# Stepwise mutation of a minibinder against a RelE/ParE family toxin

The target was a type II toxin-antitoxin system RelE/ParE family toxin from Bacillota.

Target sequence: MEKKLVFEYIRDSDGTSEFEKFLDSMPLKDAAKLLAVIEKTEKYGLLVAAQNQWVKKLESNLFELRSKVGSNIQRAIYFHVVGDRYIITHGFTKKTQKTPEPEKKRARETRDRFLKEENNGNSKSK

Starting binder sequence: QSLDEFLENASPAQLLEYIIRQLGGQPRYNVDDILDILVRIFKEGIATIKSPAEQEQLREDFKDKSKKYIKDITEEQLAKAMKALQ

This is the structural model for those sequences.
Amino acid sequence: MEKKLVFEYIRDSDGTSEFEKFLDSMPLKDAAKLLAVIEKTEKYGLLVAAQNQWVKKLESNLFELRSKVGSNIQRAIYFHVVGDRYIITHGFTKKTQKTPEPEKKRARETRDRFLKEENNGNSKSK
Amino acid sequence: QSLDEFLENASPAQLLEYIIRQLGGQPRYNVDDILDILVRIFKEGIATIKSPAEQEQLREDFKDKSKKYIKDITEEQLAKAMKALQ
């Protein structure tokens, strides 16, 4: 089945992804579960994802993907670019009910930087 | 439902294969960068295994599943990743 939307991961200038680093920092099952939530959201779309509490709006153009395995609660923050294209900025392990303001600030700054670079035209081709 | 049941009962090998499939299906990636991440994830997964024979099987699974799921992977890129996984 074709995807209804596509998640990409933000990358630093050295080619690394904070989200991929986050995935390799947690137990295998936790990483697989978070990836499964992403896959289901891509496949079924945001309406179904919201109905199943896989996603939640944090603020204007800032959202979170939500997963857990037992008491381990994982979050990935993402934003919308255009059409079906969405970008995950990073993930974190949630220790409180509310998404910490530092995590939202980090994601907001990453989003704003990404969108500014998109508006300046093409990324440098390698 | 069935994905949730799979994850509930999956072996380390099945979880690692799932992760390769998901990360290898990610659009707009550099093959070398994604392989670097997968090597680190597999090292983490292999560390959870006590049996040396199972550890070696997971290294062979990495090779086979990376070839299967990572589009445009070259034999040179795969060989580099396998060397790093040792």

All structures and changes in binding were computed, not measured.

## 1. Ile19→Trp

Ile19, on the binder's second helix, lay against target Leu28, Ala32 and Leu35. Bearing Ile19→Trp, the binder was predicted to bind far less strongly, and the starting sequence remained the working design. No reliable pose emerged, perhaps because tryptophan was too bulky for this hydrophobic patch.

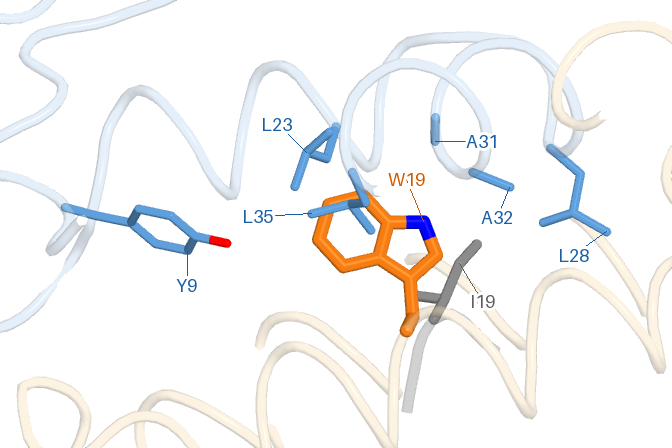
Ile19→Trp overlaid on the earlier pose, with the old side chain gray, the new one orange, and target residues including Leu28, Ala32 and Leu35 blue. Throughout, dashed lines are the polar contacts of just the one model drawn; a bond that most other predictions lack is treated as absent in the text.

## 2. Ile37→Lys

Ile37, on the binder's third helix, rested on target Glu20. Modeled with Ile37→Lys, binding appeared greatly impaired, and the mutation was dropped. Lysine could in principle pair with glutamate, but the binder could not be placed reliably, leaving the cause unclear.

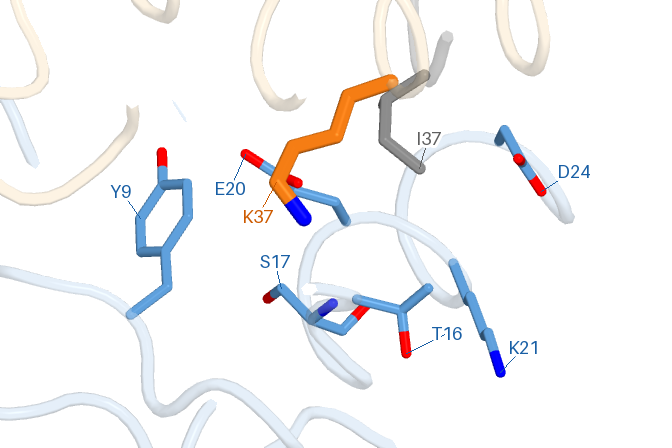
Ile37→Lys overlaid on the earlier pose, near target Glu20, Lys21 and Asp24.

## 3. Leu23→Phe

The binder's Leu23, on helix 2, touched target Tyr9. The Leu23→Phe variant's predicted engagement faded sharply, and it was discarded. Its pose was uncertain; a rigid ring may not have fitted where leucine did.

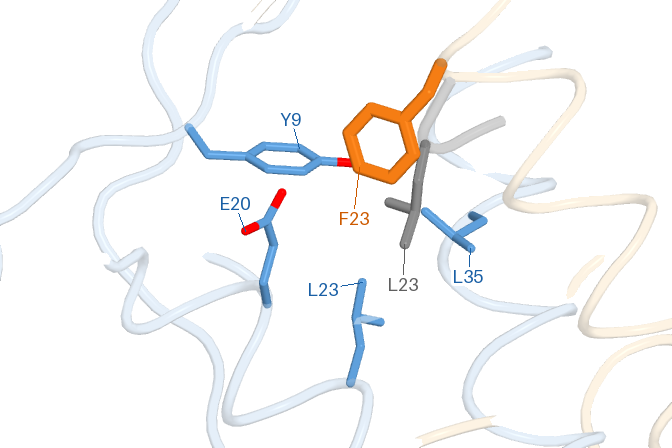
Binder Leu23→Phe overlaid on the earlier pose, near target Tyr9, Leu23 and Leu35.

## 4. Leu7→Ile

Leu7, on the binder's first helix, contacted target Ala32 and Lys33. In the Leu7→Ile variant, the binder's predicted hold was far stronger, and this became the working design.

Ile7 kept both contacts and added target Lys29. Binder Leu15 gained packing against target Ala32, although binder Asp4 lost its salt bridge to target Lys40. Branching closer to the backbone may have seated the helix better.

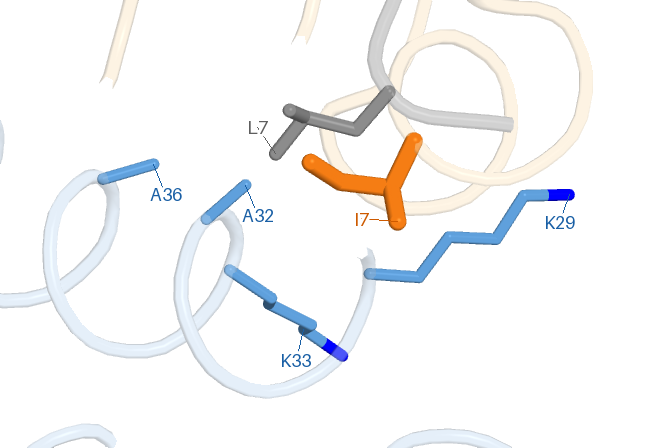
Leu7→Ile beside target Lys29, Ala32 and Lys33.

## 5. Ser11→Thr + Tyr18→Ile + Tyr29→Arg

In the binder's loops, Ser11 had no lasting target contact and Tyr29 grazed target Arg11 and Glu20. Tyr18, on its second helix, covered target Ala32, Leu35, Ala36 and Glu39, hydrogen bonding to Glu39 and the Ala36 backbone. Bearing all three mutations, the binder was predicted to bind more strongly, and they were carried forward.

Thr11 stayed out of contact, Ile18 retained only target Leu35 and Ala36, and Arg29 formed a salt bridge with target Glu20 despite lying against the like-charged Arg11. Binder Arg21 also reached target Glu39. The new charge pair may have helped, but no mutation was tested alone.

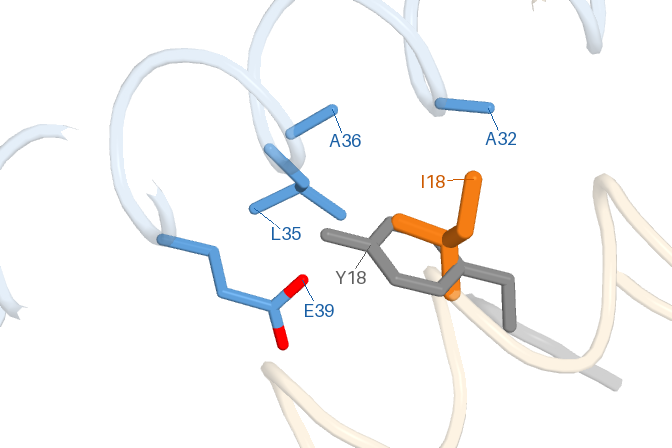
Tyr18→Ile beside target Ala32, Leu35, Ala36 and Glu39.

## 6. Leu15→His

Leu15, on binder helix 2, lay across target Leu28, Lys29 and Ala32. When modeled, Leu15→His appeared to leave binding essentially unaffected, and the working design kept leucine. Histidine touched the same residues, suggesting that this position did not require a strictly hydrophobic side chain.

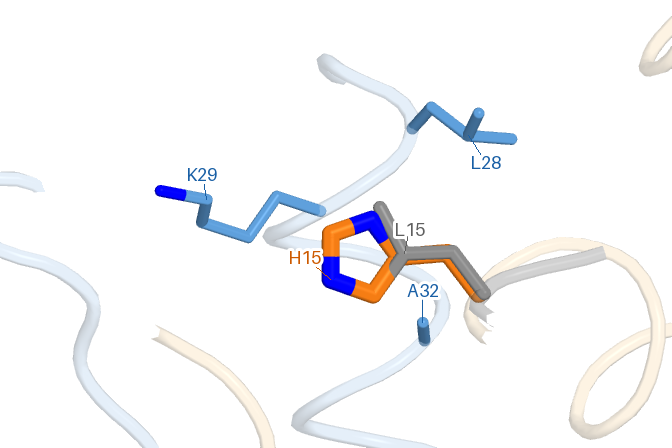
Leu15→His beside target Leu28, Lys29 and Ala32.

## 7. Leu15→Tyr + Arg28→Asp + Ile37→Leu

Binder Leu15 touched target Leu28, Lys29 and Ala32, and binder Ile37 touched target Glu20 and Asp24. Arg28, in a binder loop, formed a salt bridge with target Glu8. This variant's predicted engagement faded, and it was set aside.

Tyr15 and Leu37 preserved their predecessors' contacts, whereas Asp28 made none that lasted. Losing the salt bridge was a plausible cause, though the other mutations may have contributed.

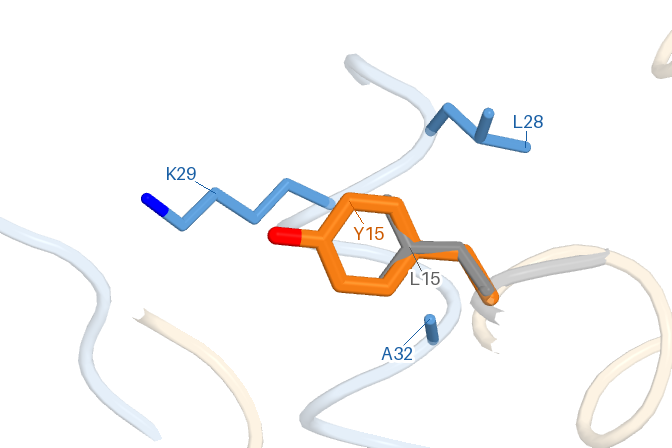
Leu15→Tyr beside target Leu28, Lys29 and Ala32.

## 8. Gln26→Asn

The binder's loop residue Gln26 hydrogen bonded to the backbone of target Phe7 and leaned on Tyr9 in the same strand. In the Gln26→Asn variant, the computed hold was far weaker, so glutamine stayed. Asn26 only brushed the strand. With the same amide on a chain one carbon shorter, it probably could not reach the backbone.

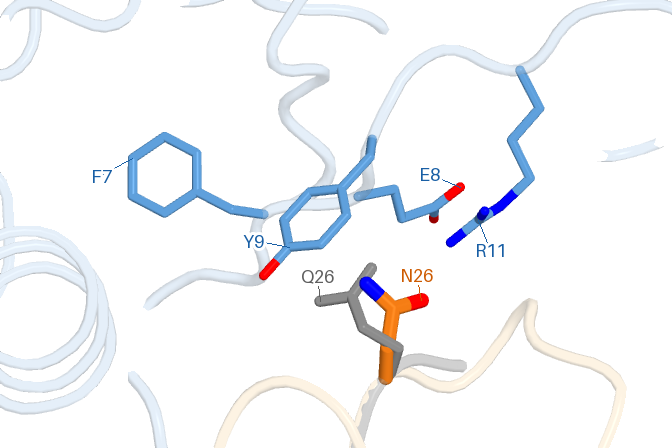
Gln26→Asn beside target Phe7, Glu8 and Tyr9.

## 9. Leu15→Ile + Gln22→Ile + Arg28→Lys

Gln22, on binder helix 2, lay against target Leu35 and Glu39 and hydrogen bonded to Glu42. Binder Leu15 and Arg28 had the partners described in step 7. Bearing these mutations, the binder was predicted to bind far less strongly, and none was kept.

Both isoleucines preserved the local packing, but the hydrogen bond to target Glu42 and salt bridge to target Glu8 disappeared. Binder Ile18 also lost target Leu35 and Ala36. Lost polar contacts and disturbed helix packing may both have mattered.

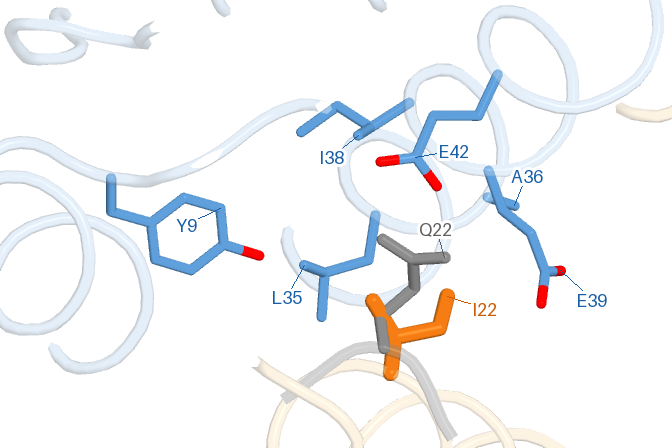
Gln22→Ile beside target Leu35, Glu39 and Glu42.

## 10. Ile41→Phe

Ile41, on binder helix 3, touched target Asp24. In the model, Ile41→Phe appeared to enhance binding, and it joined the working design.

Phe41 instead met target Leu23, Leu28 and Ala31, while binder Gln26 gained a hydrogen bond to the target's Tyr9 backbone. The ring probably reached a hydrophobic patch beyond isoleucine's range, a better match for a nonpolar side chain than aspartate.

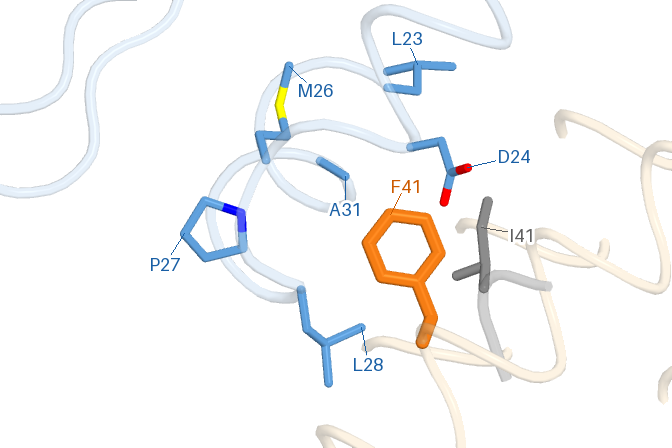
Ile41→Phe beside target Leu23, Asp24, Leu28 and Ala31.

## 11. Glu44→His

Glu44, on binder helix 3, contacted target Pro27 and Leu28 and hydrogen bonded to the latter's backbone. The Glu44→His variant's predicted engagement remained about steady, and glutamate was retained. His44 made no persistent contact, suggesting that those interactions contributed little overall.

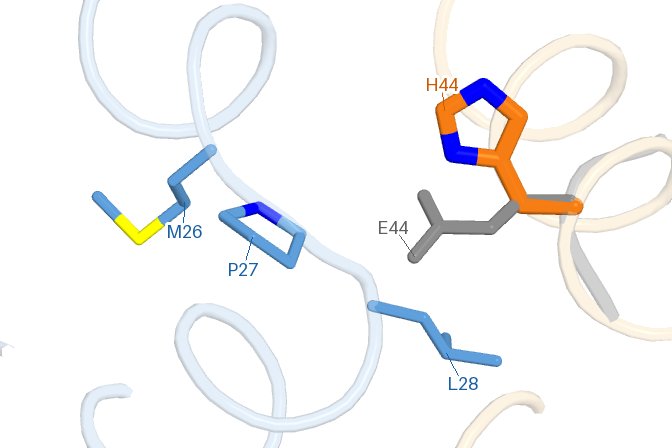
Glu44→His beside target Met26, Pro27 and Leu28.

## 12. Ile7→Val

Binder Ile7 now sat against target Lys29 and Lys33. In the Ile7→Val variant, the modeled hold was practically unchanged, and isoleucine stayed. Valine kept both contacts. Like isoleucine, and unlike leucine, it branches at the beta carbon, so shape may have mattered more than size.

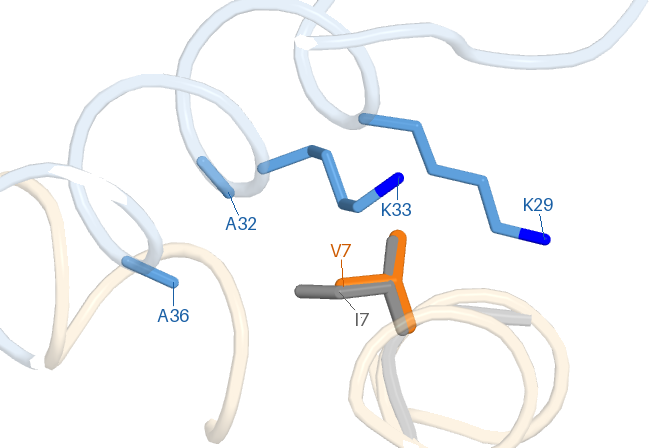
Ile7→Val beside target Lys29 and Lys33.

## 13. Leu23→Val + Ile34→His + Ile37→Tyr

Binder Leu23 touched target Tyr9. On binder helix 3, Ile34 skimmed target Glu20, and Ile37 rested on target Glu20 and Asp24. Bearing the three mutations, the binder was expected to bind far less strongly, and the working design stood.

Val23 traded target Tyr9 for Leu35, His34 found no steady partner, and Tyr37 hydrogen bonded to the target's Glu20 backbone but left Asp24. Binder Arg40 also lost packing and a backbone hydrogen bond at Asp24. Losses around either Tyr9 or Asp24 on the target could have been responsible.

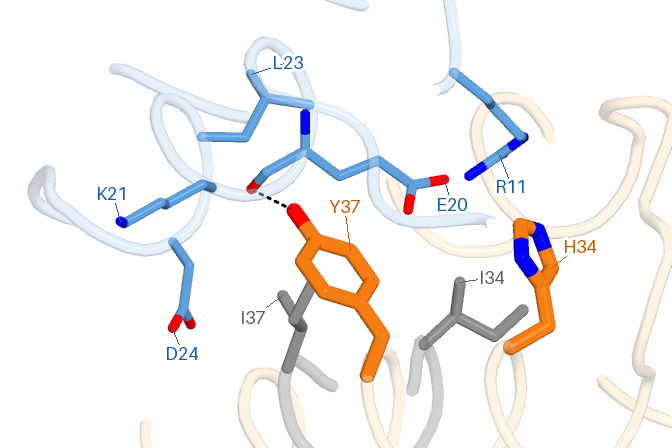
Ile34→His + Ile37→Tyr beside target Arg11, Glu20 and Asp24.

## 14. Ile7→Asp + Arg28→Asp + Arg29→Trp

Binder Ile7 contacted target Lys29 and Lys33. By now, binder Arg28 rested on target Arg11, and binder Arg29 only grazed target Arg11 and Glu20. Modeled together, the mutations appeared to impair binding severely and were rejected.

None of the new residues held a contact, the pose shifted, and binder Leu3 lost target Lys33, Ala36 and Val37. Position 7 may have needed nonpolar packing against the lysines more than an opposite charge, but its effect was not isolated.

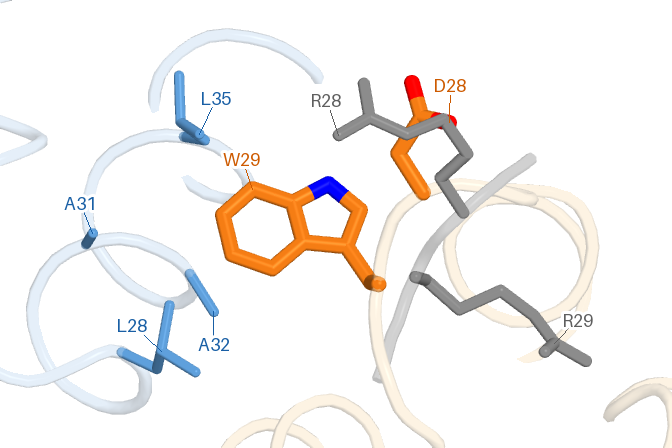
Arg28→Asp + Arg29→Trp, with the old binder overlaid on the new pose, near target Leu28, Ala31, Ala32 and Leu35.

## 15. Glu8→Asn + Leu15→Lys + Arg29→Tyr

The binder's Glu8, on helix 1, made a backbone hydrogen bond to target Lys29. Its Leu15 covered target Leu28, Lys29 and Ala32, and its Arg29 brushed target Arg11 and Glu20. The variant's computed engagement remained roughly steady, and it was not adopted.

Asn8 still hydrogen bonded to target Lys29, Tyr29 remained marginal, and Lys15 kept leucine's contacts, probably through its hydrocarbon stem.

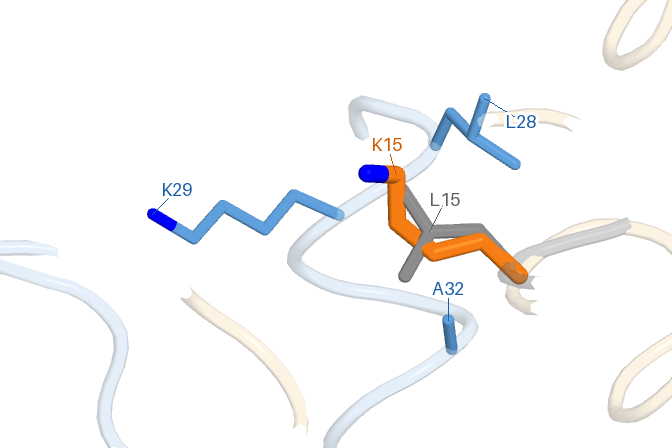
Leu15→Lys beside target Leu28, Lys29 and Ala32.

## 16. Gln22→Arg + Leu23→Arg + Glu44→Tyr

Binder Gln22 touched target Leu35 and hydrogen bonded to Glu39, binder Leu23 met target Tyr9, and binder Glu44 contacted target Pro27 and Leu28. In this variant, the predicted hold was weaker, and the mutations were dropped.

Arg22 formed a salt bridge with target Glu42 but approached the positive Lys3. Arg23 paired with target Glu20 and Asp24 while leaving Tyr9, and Tyr44 kept glutamate's packing without its hydrogen bond. The new salt bridges apparently did not repay what was lost.

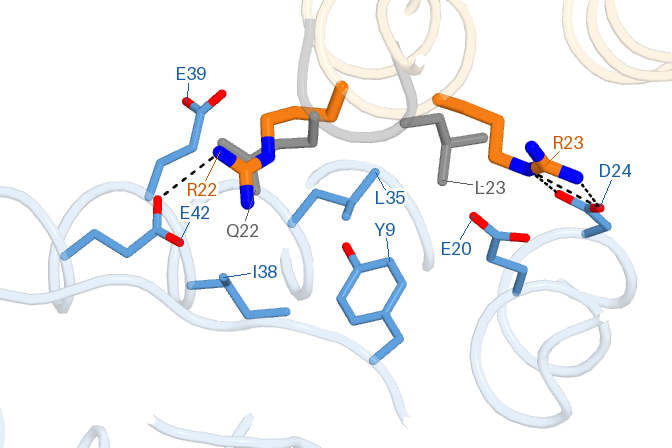
Gln22→Arg + Leu23→Arg beside target Tyr9, Glu20, Asp24 and Glu42.

## What this target wants from a binder

The best design carried Leu7→Ile + Ser11→Thr + Tyr18→Ile + Tyr29→Arg + Ile41→Phe and was predicted to bind far more strongly than the start.

Final sequence: QSLDEFIENATPAQLLEIIIRQLGGQPRRNVDDILDILVRFFKEGIATIKSPAEQEQLREDFKDKSKKYIKDITEEQLAKAMKALQ

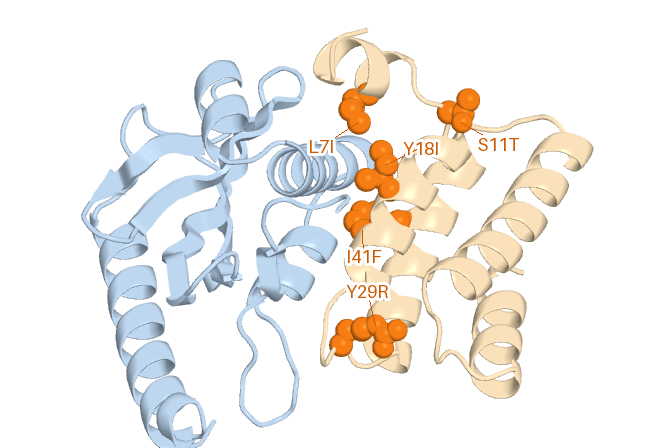
The final complex, with the target pale blue, the binder pale orange, and side chains that differ from the start as orange spheres.

The predictions favored closely fitted nonpolar side chains on the binder: beta-branched isoleucine or valine at position 7 against target Lys29 and Lys33, and phenylalanine at 41 against target Leu23, Leu28 and Ala31. They also favored retaining binder Ile19 against target Ala32 and Leu35, binder Leu23 against target Tyr9, and binder Ile37 against target Glu20 and Asp24. At binder position 26, they favored glutamine's reach to the target's strand backbone.

Binder position 15 tolerated histidine or lysine, and 44 tolerated histidine. Every variant replacing binder Arg28 fared worse, though each carried other mutations too. The predictions argued against bulky rings at 19 and 23, a shorter amide at 26, and exchanging nonpolar packing at 7, 23 or 37 for a charge merely because the target offered an opposite one nearby.